Target, the Coat F domain-containing protein: MQITLSQKERLLLEDLKSHEEICILKYSNYANQAQDTQLKQLCKNNEQIERTHLDTINQLLNGTVPQMNQQQNQNSTQTPEVAKQTPSNISDKDICSDLLMAEKYVSGTYDTAIFEFKDTEVRDVLNHIQKEEQKHGESIFKYMESKGMYNVQ

Starting minibinder: DALKEIFRRLLDVIRGGGDEDALRAIREELRGFDTDDVRRAFLKTFATNMFNETQLRAAFEFHREVFLDQ

Predicted starting complex, target first:
């Protein structure tokens, strides 16, 4: 499906693109830094999904609305090569807390942006991505719960 | 590397409470650099640093001011 974006819609998609790129880099870096193998795998899995979000945003910026009903994660987008990080003294709990905060902020950004798009099909795509960001938060929450990383009151 | 130093200062300002005059000065310094270089430095800085909610909001507001405030 082809669409024409307004200048405002284009700027909002560029903002969402930057948020997705940050999430990809965070998950990639934390997959290397995490000590627990289960957390490493969670980060790798979420990174791959974030790469599909980036590809979807790029398709929208090019005027194409992709279908979101497909259950494939065959994203061939290159891994960012720029950010091999020096190791830091951060705990797995710190990693989870930072990722949960980032997912919360990204989800809020999608919620705000969706109201500014005129095409229902674009709104549906952005809402689908927002739901996947919330699932990332849920995965992190359940991991933290399983490890006793915070008090559930 | 000039961009690396500028972004180190940006982090200090954000973590120190987000002084508006300091943020404006950094934004003006960045206008002298290639936009793609600034974007890559921003993404690297955000991806490699932890923020509390107030700092994260300030950082993303700065991003919008630099790249989206047309």
């Amino acid at each position: 499906m082809q669409i024409t974006l307004s200048q405002k819609e284009r700027l909002l998609l560029e903002d969402l693109k930057s948020h997705e790129e940050i999430c990809i880099l965070k998950y990639s870096n934390y997959a290397n830094q995490a000590q627990d193998t289960q957390l490493k795998q969670l980060c790798k899995n979420n990174e791959q999904i974030e790469r599909t979000h980036l590809d979807t945003i790029n398709q929208l910026l090019n005027g194409t609305v992709p279908q979101m009903n497909q259950q494939q994660n065959q994203n061939s987008t290159q891994t960012p090569e720029v950010a091999k990080q020096t190791p830091s003294n951060i705990s797995d709990k710190d990693i989870c807390s930072d990722l949960l905060m980032a997912e919360k902020y990204v989800s809020g950004t999608y919620d705000t942006a969706i109201f500014e798009f005129k095409d229902t099909e674009v709104r549906d795509v952005l809402n689908h991505i927002q739901k996947e960001e919330q699932k990332h938060g849920e995965s992190i929450f359940k991991y933290m719960e399983s490890k006793g990383m915070y008090n559930v009151q | 590397d000039a961009l690396k130093e500028i972004f180190r200062r940006l982090l200090d300002v954000i973590r120190g409470g987000g002084d508006e005059d300091a943020l404006r000065a950094i934004r003006e310094e960045l206008r002298g650099f290639d936009t793609d270089d600034v974007r890559r430095a921003f993404l690297k800085t955000f991806a490699t640093n932890m923020f509390n909610e107030t700092q994260l909001r300030a950082a993303f507001e700065f991003h919008r001011e630099v790249f989206l405030d047309q």

All structures and binding outcomes described here were computed, not measured.

In round 1, with p.Glu28Arg and p.Met50Arg, the binder's predicted affinity fell. Binder Glu28, in helix 2, had made no lasting target contact, while the loop residue Met50 had rested against target Tyr30, Ile90, Asp94 and Asp98. The variant could not be placed reliably on the target, so contacts offered no explanation, and neither edit could be blamed alone. The starting design remained the running best.

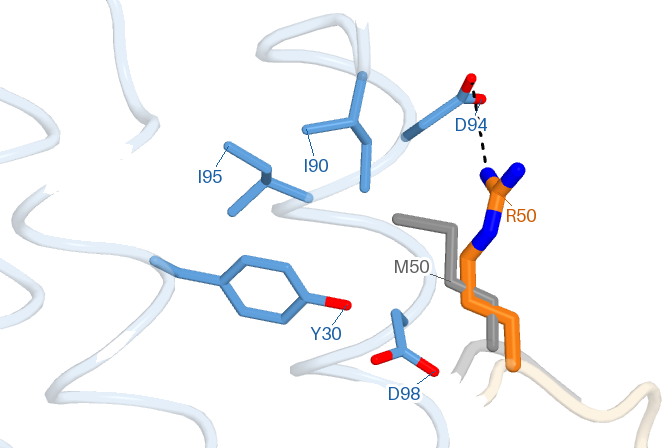
The p.Met50Arg edit, old side chain in gray and new in orange, with target Tyr30, Ile90, Asp94 and Asp98 in blue. Dashes in these pictures mark polar contacts in a single prediction; the text goes by what most predictions agree on, which may be fewer bonds.

In round 2, calculations indicated that p.Leu43Ile and p.Lys44Gln, both in helix 3, favored complex formation. Binder Ile43 kept the leucine's contacts with target Ser18, Glu21 and Ile22, and position 44 went from grazing target Gln85 to grazing Leu25. Binder Phe60 traded target Ile22 for Val106. Isoleucine's branching may have fitted more snugly, though neither edit was tested alone. Both were carried forward.

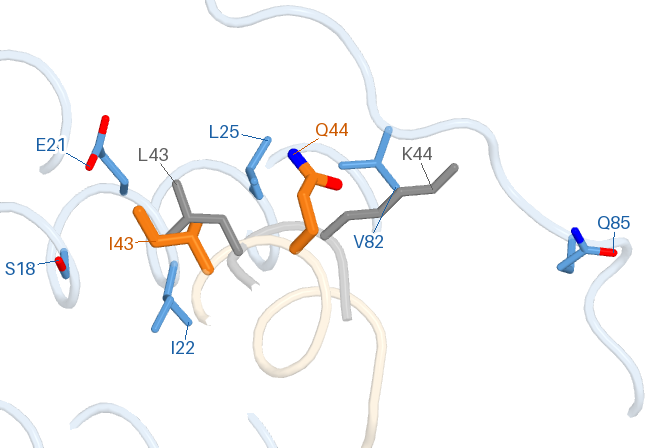
The p.Leu43Ile and p.Lys44Gln edits, with target Ser18, Glu21, Ile22, Leu25 and Gln85.

In round 3, predicted binding by the p.Arg39Gln variant trailed far behind that of the running best. Glutamine preserved this helix 3 position's hydrogen bond to target Ser18 but lost the one to the backbone of target Glu14. Arginine's reach and positive charge probably suited this acidic stretch better, and it was retained.

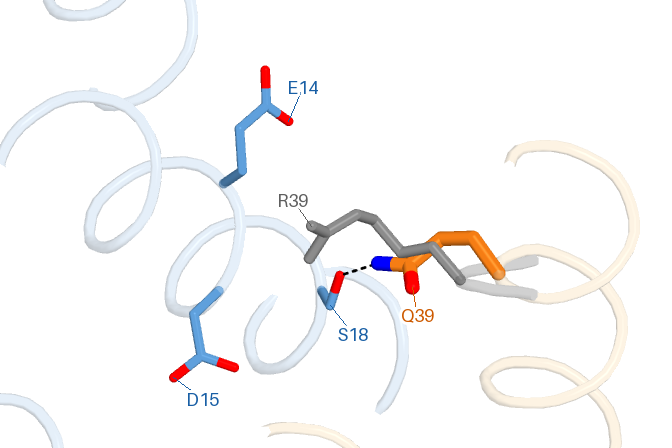
The p.Arg39Gln edit beside target Glu14, Asp15 and Ser18.

In round 4, with p.Glu53His and p.His63Leu in helix 4, modelled affinity dropped. Binder position 53 still touched target Met101 but lost Tyr105 and its salt bridge to Lys104. Binder Leu63 could not replace the histidine's hydrogen bond to target Asp15, and binder Arg57 let go of target Tyr105. Any of these losses could have mattered, and both edits were discarded.

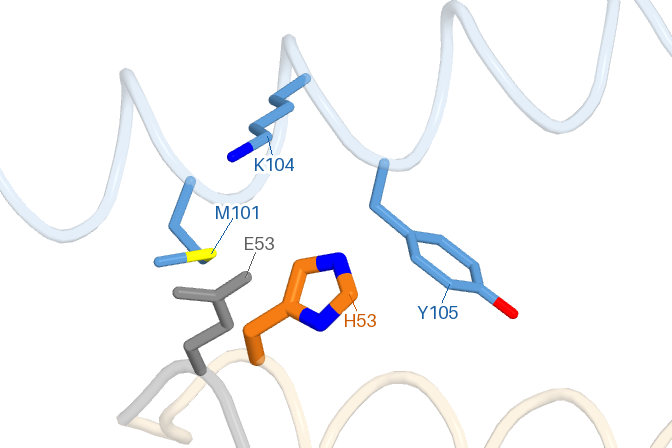
The p.Glu53His edit, with target Met101, Lys104 and Tyr105.

In round 5, calculations indicated that p.Thr48Gln was roughly neutral toward complex formation. At the end of binder helix 3, either side chain only brushed target Asn29, suggesting that little depended on this position. The running best kept Thr48.

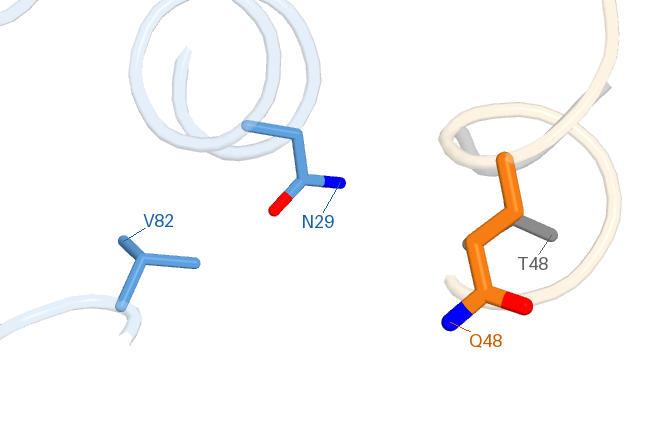
The p.Thr48Gln edit near target Asn29 and Val82.

In round 6, computed binding by the p.Met50Pro variant fell short of the running best. Proline still met target Ile90 and Asp98 but no longer reached Tyr30 or Asp94, and neighboring binder Asn49 lost its backbone hydrogen bond to target Lys26. The short, rigid ring may have both reduced coverage and distorted the loop. The edit was dropped.

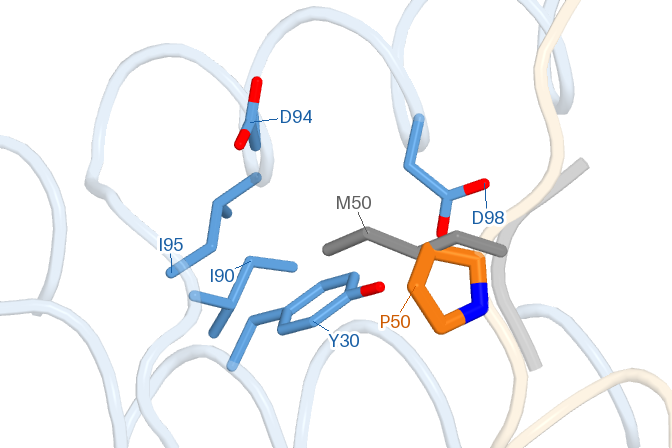
The p.Met50Pro edit among target Tyr30, Ile90, Asp94 and Asp98.

In round 7, with p.Phe67Val, predicted affinity rose. Near the end of binder helix 4, valine settled against target Leu11, which phenylalanine had only skimmed. Binder His63 gained a hydrogen bond to target Ser18 and binder Arg64 met target Thr112, although binder Leu68 left target Leu11 and Asp15. The smaller hydrophobic side chain may have let the helix seat better. This became the running best.

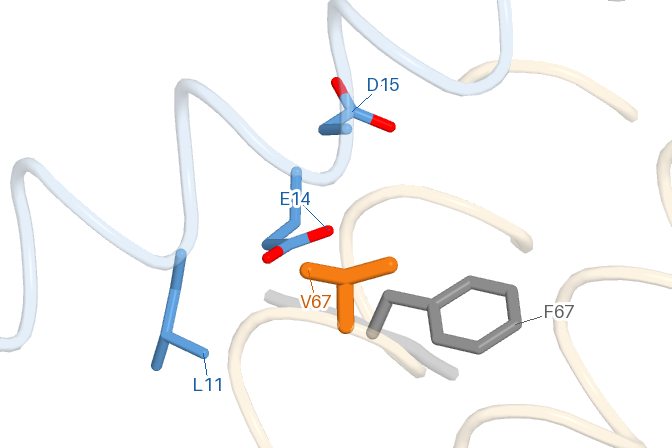
The p.Phe67Val edit, with target Leu11, Glu14 and Asp15.

In round 8, calculations indicated that p.Arg64Pro strongly disfavored complex formation. Binder Arg64 had formed a salt bridge with target Asp15, hydrogen-bonded to the backbone of target Thr109 and leaned on Thr112. Proline kept only a faint contact with Asp15 and, lacking a backbone amide hydrogen, probably disturbed helix 4 too. Arg64 stayed.

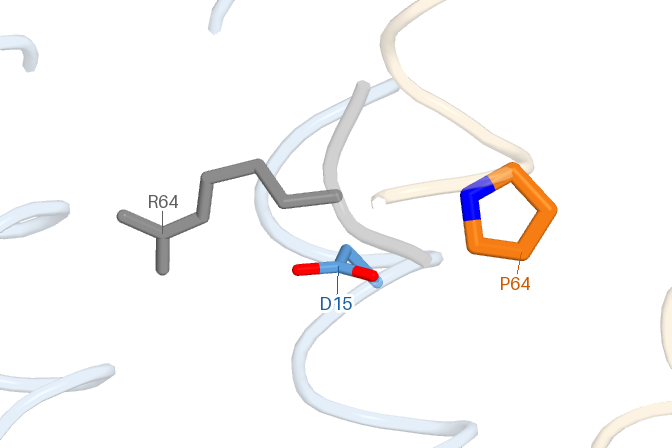
The p.Arg64Pro edit near target Asp15, with the old binder overlaid on the new pose.

In round 9, predicted binding by the p.Met50Arg variant surpassed that of the running best. Arginine gave up target Tyr30 but stayed against Ile90 and Asp98 and formed a salt bridge with Asp94, a plausible benefit on this acidic patch. The edit was kept. The decline in round 1 may therefore have come from p.Glu28Arg or from the different sequence background.

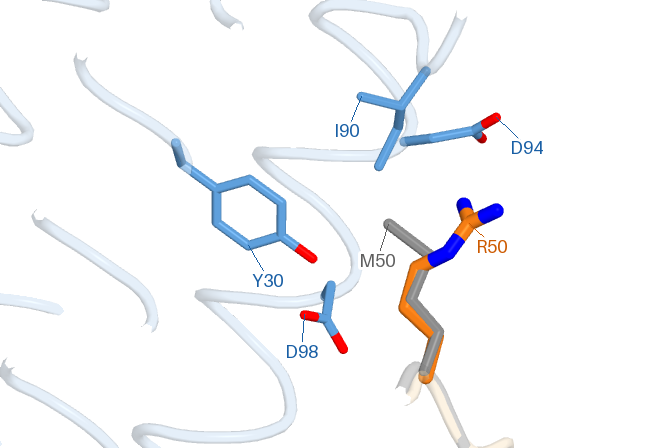
The p.Met50Arg edit, with target Tyr30, Ile90, Asp94 and Asp98.

In round 10, with p.Ile43Met, modelled affinity fell sharply. Methionine touched the same target residues, Ser18, Glu21 and Ile22, but binder Phe46 lost target Ile22 and binder Glu53 lost target Tyr105. A longer, more flexible side chain may have unsettled the fit of helix 3, though the contacts hardly explained so large a drop. Ile43 was retained.

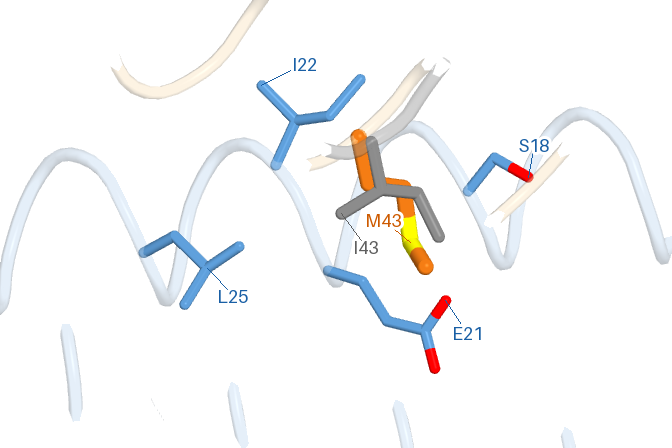
The p.Ile43Met edit beside target Ser18, Glu21, Ile22 and Leu25.

In round 11, calculations indicated that p.Arg40Ala with p.Phe46Met favored complex formation. In binder helix 3, position 40 had no persistent target contact before or after, and Met46 took over the phenylalanine's contact with target Ile22. Binder Phe60 regained that isoleucine while binder Ala47 lost it. Methionine may have eased packing there, but its effect could not be separated from the removal of Arg40. Both edits joined the running best.

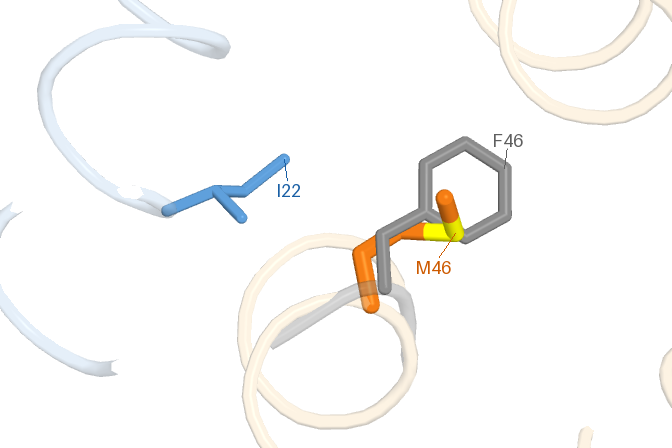
The p.Phe46Met edit next to target Ile22.

In round 12, computed binding by the p.Phe51Arg variant lagged far behind the running best. Binder Phe51, in the loop, had only grazed target Asp98 and Met101, and arginine grazed Met101 alone. So small a change did not explain the result; the aromatic ring may instead have supported the binder's own fold. The edit was discarded.

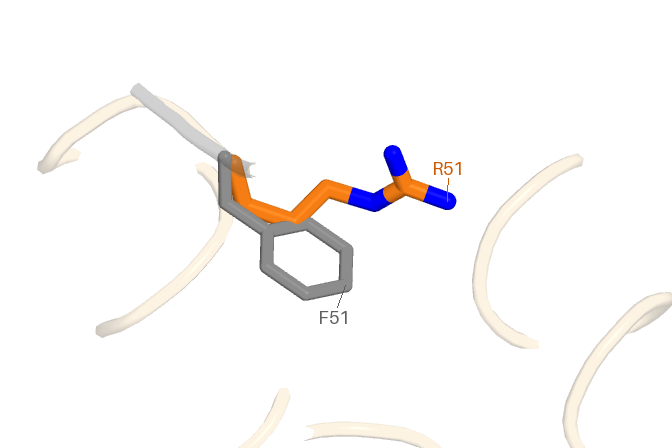
The p.Phe51Arg edit, with no target residue near enough to draw.

In round 13, with p.Arg50Pro and p.Leu56Met, expected affinity declined. Binder Pro50 forfeited the salt bridge to target Asp94, while Met56 in helix 4 kept target Met101 and Tyr105 and added Ala102. Binder Arg64 also lost its salt bridge to target Asp15. Round 6 made proline the likelier cause, without clearing Met56. Neither edit was kept.

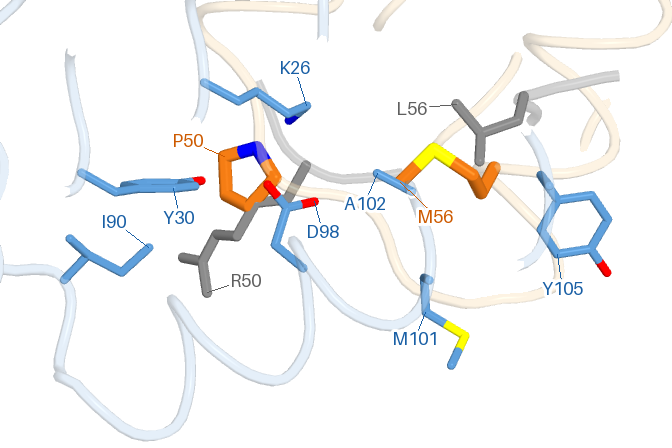
The p.Arg50Pro and p.Leu56Met edits, with target Ile90, Asp98, Met101, Ala102 and Tyr105.

In round 14, calculations indicated that p.Ala47Tyr and p.Arg64Glu together heavily disfavored complex formation. Binder Tyr47 lay against target Leu25, as alanine had. Binder Glu64 lost the salt bridge to target Asp15 and merely brushed Leu12. Repulsion between the acidic side chains was a plausible cause, though tyrosine's bulk in helix 3 could have contributed. Both edits were dropped.

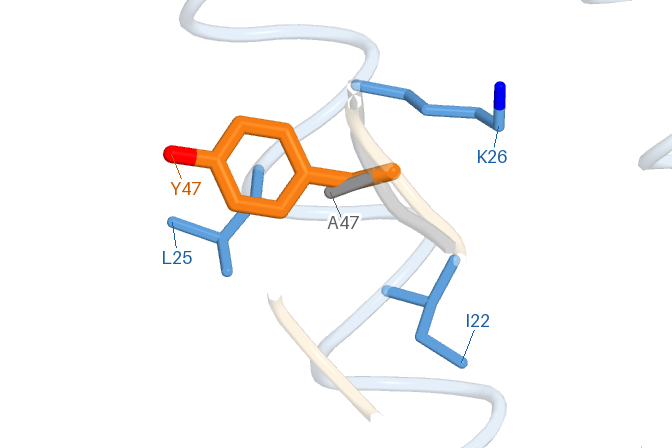
The p.Ala47Tyr edit near target Ile22, Leu25 and Lys26.

In round 15, predicted binding by the variant carrying p.Thr48Ala and p.Arg50Gln resembled that of the running best. Binder Ala48 gave up a marginal contact with target Asn29. Binder Gln50 kept target Ile90 and Asp98, and a hydrogen bond to Tyr30 replaced the salt bridge to Asp94. A long polar side chain thus seemed able to serve here without a charge. The running best was unchanged.

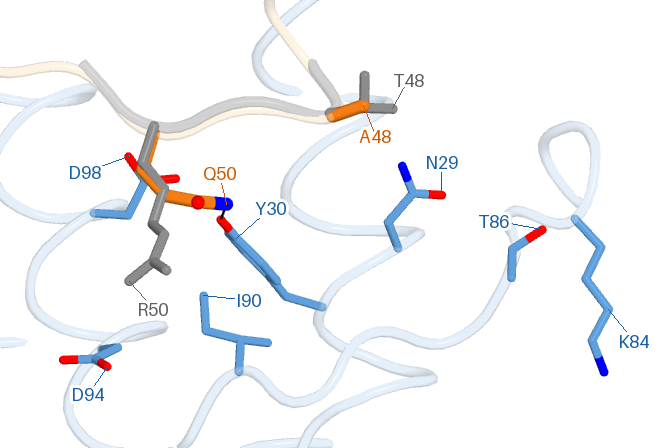
The p.Arg50Gln and p.Thr48Ala edits, with target Asn29, Tyr30, Ile90, Asp94 and Asp98.

In round 16, with p.Met46Leu and p.His63Met, computed affinity dropped steeply. Binder Leu46 still met target Ile22, but binder Met63 lost the hydrogen bond to target Ser18 and found no steady partner. As in round 4, a nonpolar replacement for His63 accompanied a decline, though neither round isolated it. Both edits were set aside.

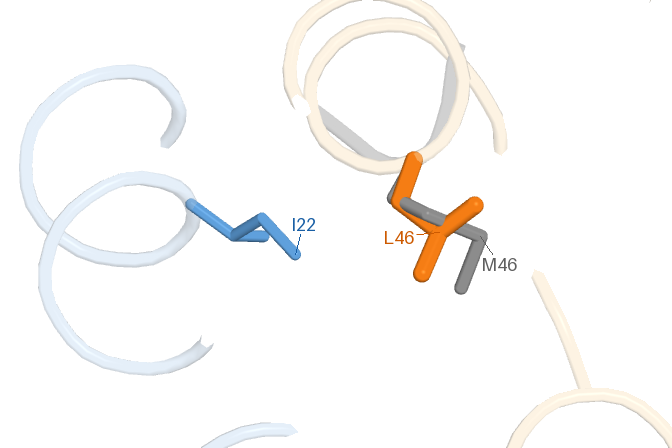
The p.Met46Leu edit beside target Ile22.

In round 17, calculations indicated that p.Asn52Val disfavored complex formation. This binder loop position lost only a glancing contact with target Met101, which explained little. Asparagine may have suited the turn into helix 4 better than a branched valine, and it stayed.

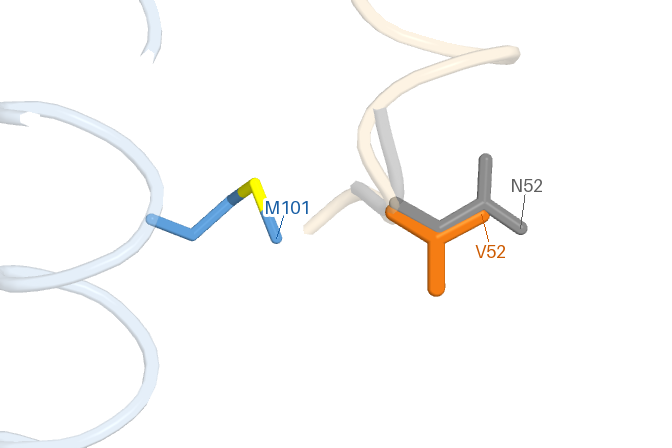
The p.Asn52Val edit near target Met101.

In round 18, modelled binding by the p.Ile43Phe variant was far weaker than that of the running best. Phenylalanine added target Ser18 to the isoleucine's contacts with Glu21 and Ile22, but binder Arg39 lost its hydrogen bond to that serine. Together with round 10, this suggested a site ill suited to longer or bulkier side chains. Ile43 remained.

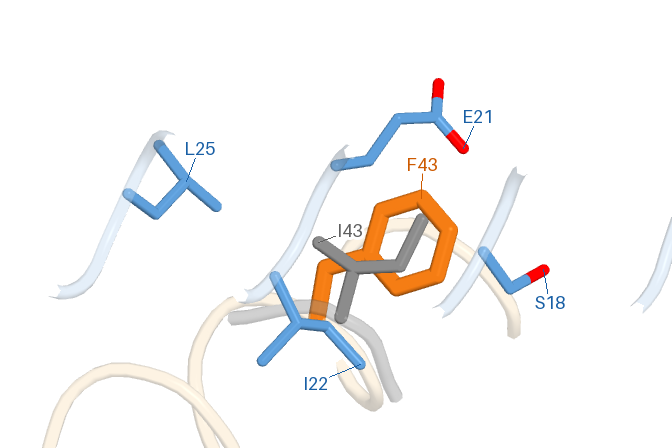
The p.Ile43Phe edit, with target Ser18, Glu21, Ile22 and Leu25.

In round 19, with p.Asn49Asp, predicted affinity fell. This binder loop residue kept its backbone hydrogen bond to target Lys26, so contacts did not account for the decline. Negative charge may have been unwelcome in a loop facing target Asp94 and Asp98. The edit was not kept.

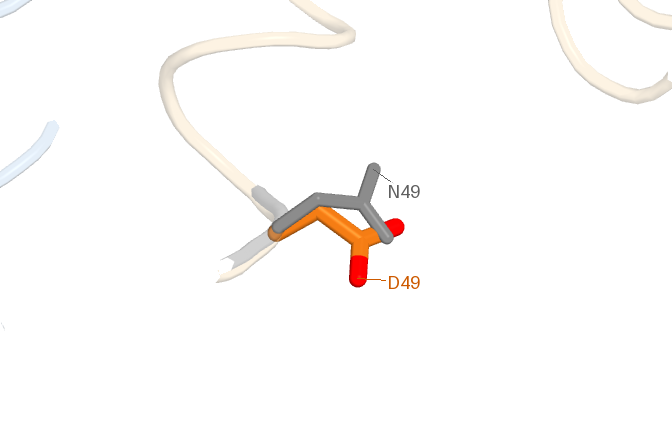
The p.Asn49Asp edit, with no target residue close enough to show.

The overall best was the round 11 design, carrying p.Arg40Ala, p.Leu43Ile, p.Lys44Gln, p.Phe46Met, p.Met50Arg and p.Phe67Val. It was predicted to bind far better than the start, with a confidently modelled interface.

Final sequence: DALKEIFRRLLDVIRGGGDEDALRAIREELRGFDTDDVRAAFIQTMATNRFNETQLRAAFEFHREVVLDQ

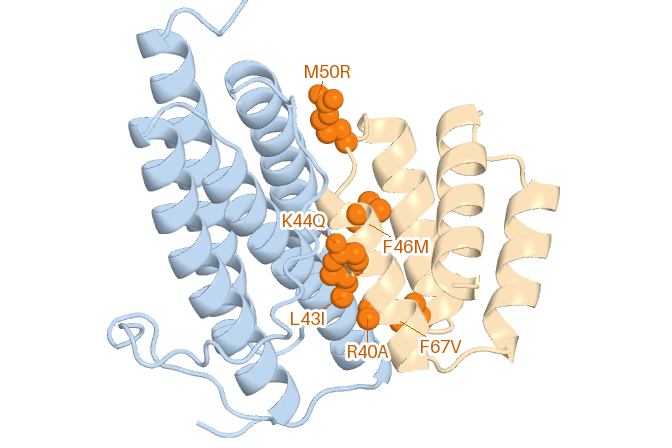
The whole final complex, with the target pale blue, the binder pale orange and side chains that differ from the start as orange spheres.

Against this target, the predictions favored hydrophobic contacts from binder helices 3 and 4, bordered by polar ones. Binder Ile43, Met46 and Phe60 gathered around target Ile22, binder Ala47 met target Leu25, and binder Leu56 covered target Met101 and Tyr105. Compact, branched side chains fared best at binder positions 43 and 67. Around this core, the favored design paired binder Arg39 with target Ser18 and Glu21, binder His63 with target Ser18, binder Arg64 with target Asp15, and binder Glu53 with target Lys104. Binder position 50 did best with a long polar side chain, arginine or apparently glutamine, facing the patch around target Asp94 and Asp98.

Within the binder, the predictions disfavored methionine or phenylalanine at 43, proline at 50 or 64, glutamine at 39 and, less certainly, nonpolar residues at 63 or an acid at 64. They also favored keeping loop residues Asn49, Phe51 and Asn52, whose side chains mattered more than their target contacts suggested.